# Tuning a minibinder against an oxidized purine nucleoside triphosphate hydrolase

Our starting design was a 65-residue minibinder with no reliably predicted seat on its target, an oxidized purine nucleoside triphosphate hydrolase from the Parcubacteria group.

Here is the target: MVQTIQSLCIQLKRRRCVETIRMTVCFPLTGTHIWLGKKKRSFGSGLWNGFGGRQKLGETIRETAKRESHEEAGIMLIRMKRVAVIRFVFRQTRIACEVHYHLSTQWRGVPVETEEMFPAIFEIDDIPYGTMWPADKLYLPVVLSGGLWVGTCIYSDPVKRRLIRLDLSETKRLPY

And here is the starting binder: MSKELREKLEEFFKREGDSEEYKKEKNQLIPEAVKEIQKAGRKSLSFGSEEEFWEFVKELLKKEE

A model of the two together, with the target as the first chain:
């Protein structure tokens, strides 16, 4: 089997996407625990995720991560490390989301319920993957294990959420 | 791969089911298997489906005998 399959996926991604939305997701960690929020509305409603959202004009990625974590869970991030950049492509809508993932080990406050999210803490070994996006059980263990990662994830559409492809590669430096 | 994880995976591969308990077990085994793939020095992961992932894990088990 030749490496042409991976090259073709990259070419299809380039040709099919009309719009790229830059976003952040942050996972607050303490010991062997991770905070997640169950989205109450909008994109991904009903699923657990980290805290984040769309970058606003004029924001850095770091500023976006801080603002979104405060808006969604009432916490003020102090220490965070960007650990992955994954481009999510939705084939049927031709929209791409470029998601910048952060892990945070220090913040002020305790995550609280907001109009956007219902927060809960989980053991890392008991993350509720069955009520998360389908690719999360594949990439999140990688993102949590250390190193820096880049990748592409192709879904059919944001409603059925059928996983078509996941590619991840370790890197020495994150792009962008 | 730990002996315990190998035994869990081998027992898991003997079964199939649709119960919520079976689905929960499957979802919790995937992260453990991903960690073992990373420990084996893999710097790239590429899968077109969950089934493709499980076939890769099965092949990894054969090679570690």
């Amino acid at each position: 089997m030749v490496q042409t399959i991976q090259s073709l996926c990259i070419q299809l991604k380039r040709r099919r996407c009309v719009e790229t939305i830059r976003m952040t997701v942050c996972f607050p960690l303490t010991g062997t625990h991770i905070w997640l929020g169950k989205k109450k509305r909008s994109f991904g409603s009903g699923l657990w995720n980290g805290f984040g959202g769309r970058q606003k004009l004029g924001e850095t990625i770091r500023e976006t991560a801080k603002r979104e974590s405060h808006e969604e869970a009432g916490i003020m991030l102090i220490r965070m490390k960007r650990v992955a950049v994954i481009r999510f492509v939705f084939r049927q809508t031709r929209i791409a989301c470029e998601v910048h993932y952060h892990l945070s080990t220090q913040w002020r406050g305790v995550p609280v319920e907001t109009e956007e999210m219902f927060p809960a803490i989980f053991e890392i070994d008991d993350i509720p993957y069955g009520t998360m996006w389908p690719a999360d059980k594949l990439y999140l263990p990688v993102v949590l294990s250390g190193g820096l990662w880049v990748g592409t994830c192709i879904y059919s559409d944001p409603v059925k959420r059928r996983l078509i492809r996941l590619d991840l590669s370790e890197t020495k430096r994150l792009p962008y | 791969m730990s002996k315990e994880l190998r035994e869990k995976l081998e027992e898991f591969f003997k079964r199939e089911g649709d119960s919520e308990e079976y689905k929960k077990e499957k979802n919790q085994l995937i992260p453990e298997a991903v960690k073992e793939i990373q420990k084996a020095g893999r710097k790239s992961l590429s899968f077109g489906s969950e089934e493709e992932f499980w076939e890769f894990v099965k092949e990894l088990l054969k090679k570690e005998e």

Every complex was computed, and every effect on binding was estimated from those models rather than measured. Each variant made one substitution in the template, meaning the best design so far.

## Q to R at position 38

With Q to R at position 38, the design was predicted to be a far stronger binder. A defined pose appeared, in which R38, on the binder's second helix, formed a salt bridge with target E170 and lay against W149. It also hydrogen-bonded to target S145 and to the backbone of S145 and G146. Arginine's reach and charge probably let it tie these groups together as glutamine could not. This variant became the template.

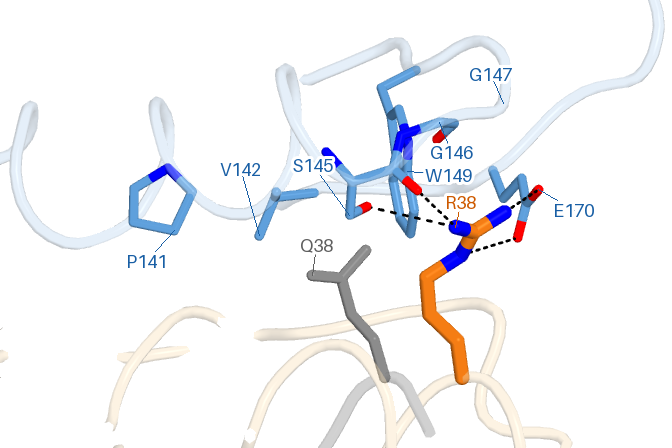
Q to R at position 38, with the old side chain gray, the new one orange, and target residues including S145, G146, W149 and E170 blue. In every panel, a dashed line is a polar contact in that particular model; the discussion ignores those that don't recur across predictions.

## V to A at position 34

For the binder carrying V to A at position 34, modelled association was strongly disfavored relative to the template. V34, a helical turn from binder R38, had rested against target V142. With alanine, the binder could no longer be placed reliably, suggesting that this spot needed more hydrophobic bulk than a methyl group.

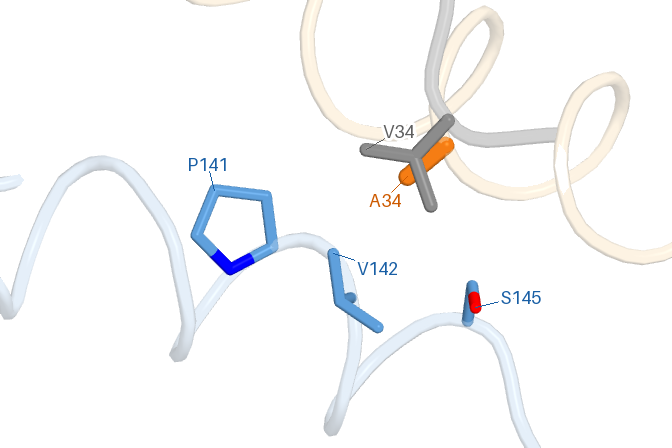
V to A at position 34, with target P141, V142 and S145.

## I to E at position 30

I to E at position 30 brought a large loss in predicted affinity. From the second helix, isoleucine had leaned on target P141, whereas glutamate only grazed Y129, K137 and P141. A charge likely suited this partly nonpolar patch poorly, and extra packing by binder R38 and L45 did not compensate.

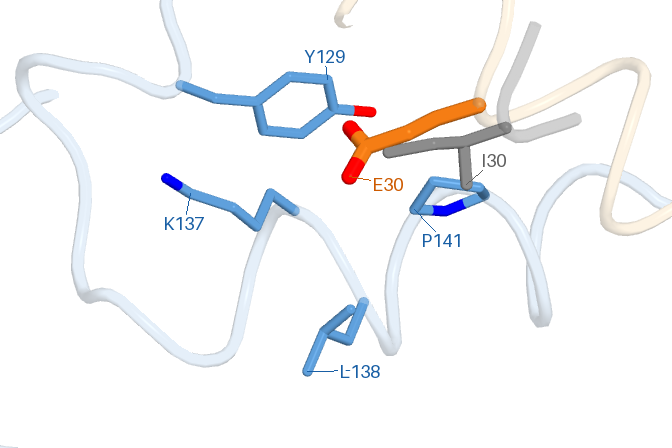
I to E at position 30, with target Y129, K137, L138 and P141.

## R to Y at position 38

The complex with R to Y at position 38 was computed to be much less tight than the template's. Tyrosine touched target V142 and W149 but gave up arginine's hydrogen bonds and salt bridge. Contacts shifted along the helix too, and binder S44 lost its hydrogen bond to target S169. Apparently this ring did not repay those losses.

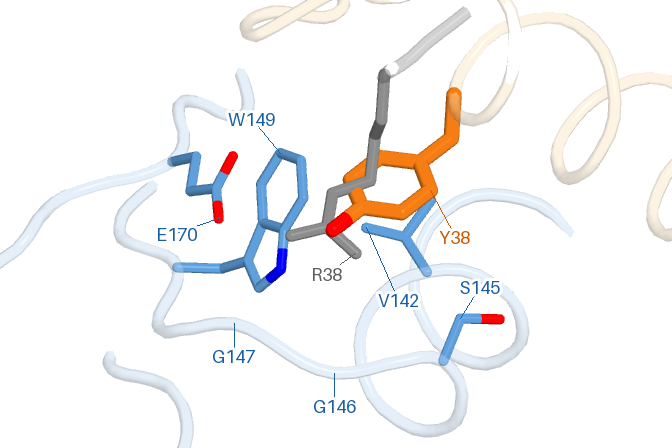
R to Y at position 38, with target residues including V142, S145, W149 and E170.

## E to I at position 50

E to I at position 50 was expected to make the binder looser than the template. E50, on the third helix, had contacted target K137 and L138 and formed a salt bridge with the lysine. Isoleucine kept only the packing against K137, so the missing charge pair was a plausible cause.

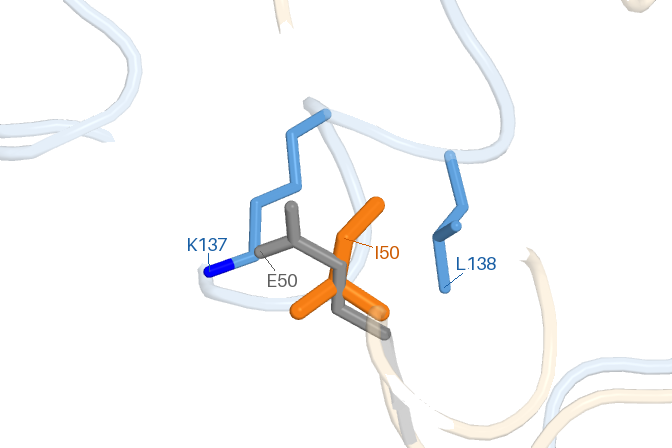
E to I at position 50, with target K137 and L138.

## F to L at position 53

Set against the template, the variant with F to L at position 53 showed far inferior predicted binding. Phenylalanine had reached from the third helix to target L138. Leucine hardly met it, and binder I30 came away from target P141. Hydrophobicity seemed insufficient without the ring's size and shape.

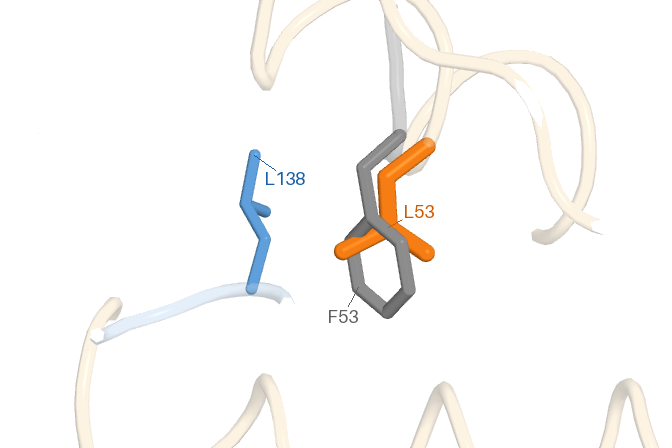
F to L at position 53, with target L138.

## K to Y at position 43

K to Y at position 43 gave a much weaker binder in the prediction. This loop lysine had lain against target E170, their backbones sharing a hydrogen bond. With tyrosine, no dependable pose emerged. Tyrosine can make the same backbone bond, so perhaps its bulk, or the loss of positive charge near E170, was responsible.

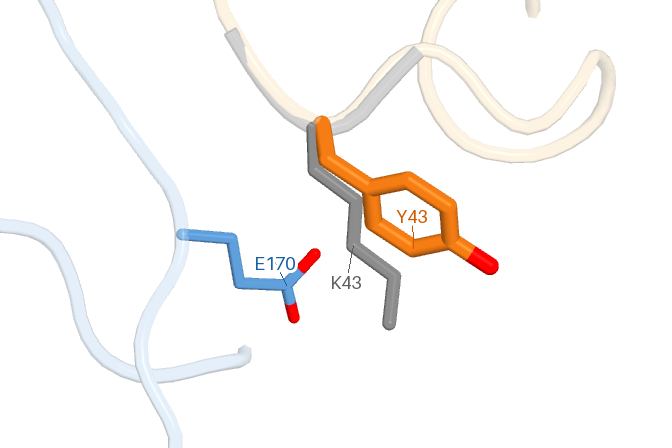
K to Y at position 43, with target E170.

## F to Q at position 47

With F to Q at position 47, computed association was heavily disfavored. F47, in the binder's strand, had paired backbone to backbone with target L166, and the substitution left the whole pose uncertain. That bond alone did not explain the result, though the ring may have helped hold the strand in place.

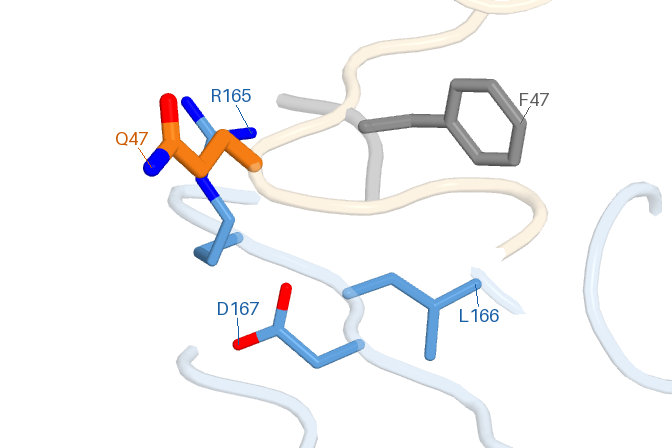
F to Q at position 47, the variant laid onto the template's pose, with target R165, L166 and D167.

## E to F at position 52

E to F at position 52 produced a steep drop in predicted affinity. The glutamate, on the third helix, had formed a salt bridge with target R165, while phenylalanine found no lasting partner. The binder seemed to have surrendered a charge pair for nothing.

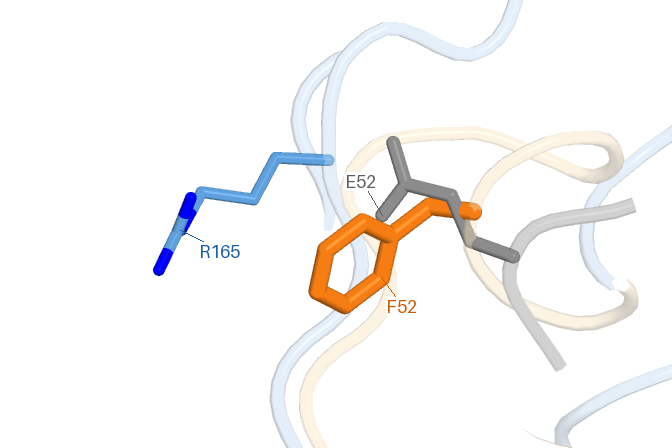
E to F at position 52, with target R165.

## E to D at position 50

The complex with E to D at position 50 was modelled as far less tight than the template's. Aspartate kept the charge but, one carbon shorter, only brushed target K137, losing the salt bridge and the L138 contact. The bridge from binder E52 to target R165 vanished as well. Reach appeared to matter alongside charge.

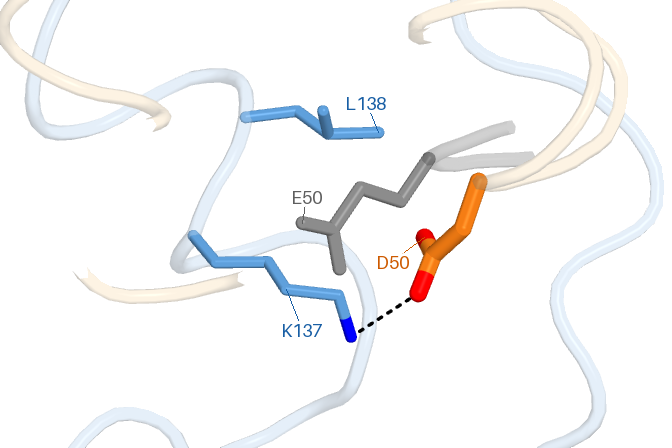
E to D at position 50, with target K137 and L138.

## K to Q at position 24

K to Q at position 24 was predicted to loosen binding. The lysine, on the second helix, had made a salt bridge with target D126, whereas neutral glutamine held no persistent contact. Losing that pair may have let the helix shift, since its other contacts were rearranged.

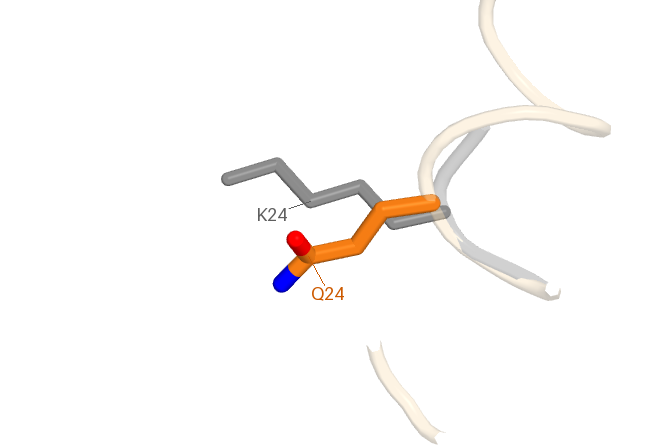
K to Q at position 24, the old binder laid onto the new pose, with no target residue close enough to draw.

## R to F at position 38

Compared with the template, the variant with R to F at position 38 was about equal in computed binding. Arginine's polar bonds were gone, but phenylalanine nestled against target V142, W149 and L168. Recall that tyrosine missed L168 and fared far worse. Perhaps a ring without a hydroxyl settled in well enough to offset the lost bonds. The template kept R38.

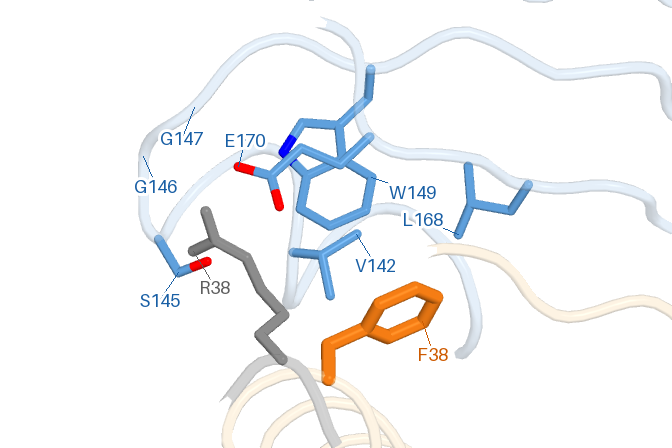
R to F at position 38, with target residues including V142, W149, L168 and E170.

## L to Y at position 45

L to Y at position 45 yielded a weaker predicted binder than the template. This strand position kept its backbone hydrogen bond with target L168, and tyrosine added packing against V142 and W149. The contacts therefore did not explain the decline, although placing a hydroxyl in nonpolar surroundings may have been costly.

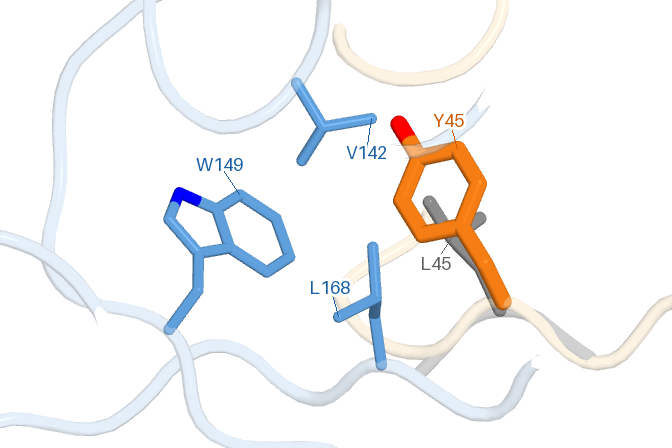
L to Y at position 45, with target V142, W149 and L168.

## W to L at position 54

For the binder carrying W to L at position 54, modelled association was favored over the template. Neither side chain on the third helix consistently touched the target, so the effect was presumably indirect, perhaps through how the binder's helices packed together. Binder N27 gained a hydrogen bond and packing with target K137, and binder I30 moved from target P141 to L138. Meanwhile, binder V34 left target V142, and binder R38 lost its bond to the target's S145 backbone. This variant became the template, carrying R38 and L54.

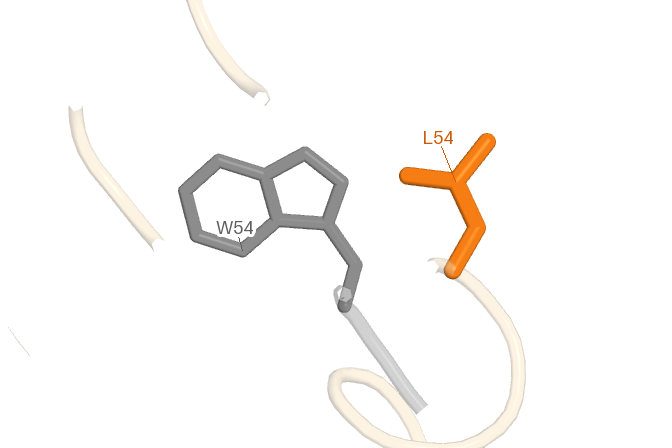
W to L at position 54, with no target residue close enough to draw.

## L to F at position 45

L to F at position 45 brought a gain in predicted affinity over that template. Phenylalanine preserved leucine's backbone bond with target L168 and added contacts with V142 and W149. Nearby, binder F47 now pressed against target L138, L166 and L168, although binder S46 lost a hydrogen bond to target R165. A purely nonpolar ring probably suited this patch, but tyrosine had been tried before L54 was present, so the hydroxyl was not the only difference. The substitution was kept.

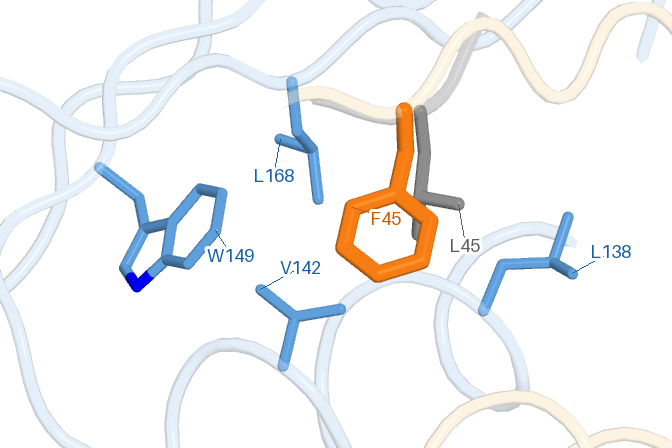
L to F at position 45, with target L138, V142, W149 and L168.

## R38, F45 and L54 together

The best design combined Q to R at position 38, W to L at position 54 and L to F at position 45. It had a confidently modelled interface and was predicted to bind far better than the start.

Here is its sequence: MSKELREKLEEFFKREGDSEEYKKEKNQLIPEAVKEIRKAGRKSFSFGSEEEFLEFVKELLKKEE

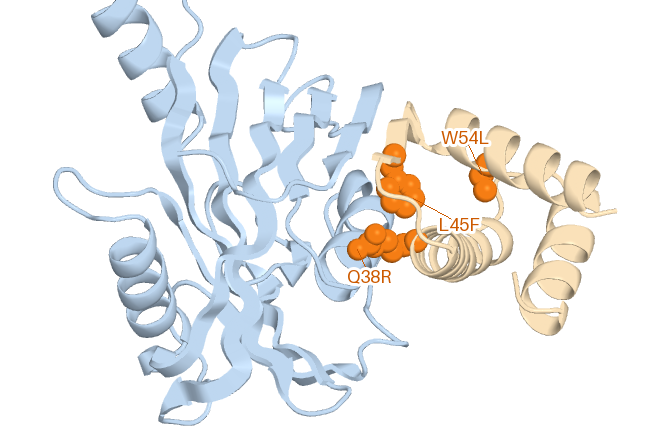
The whole final complex, with the target pale blue, the binder pale orange, and side chains that differ from the start as orange spheres.

So what did this target want? The predictions favored a binder whose backbone, at positions 43, 45, 47 and 48, paired with target E170, L168 and L166. Beside that pairing, they favored nonpolar cover for target L138, P141, V142 and W149, supplied by binder I30, V34, F45, F47 and F53. Around this patch they favored long, charged side chains: binder R38 facing target E170, and binder E50 facing target K137. Phenylalanine was a comparable alternative at 38. They also supported keeping binder K24, K43 and E52, and preferred leucine to tryptophan at 54.

What the predictions discouraged was shrinking binder residues 34, 50 or 53, making 30 or 47 polar, removing the charges at 24, 50 or 52, and placing tyrosine at 38, 43 or 45.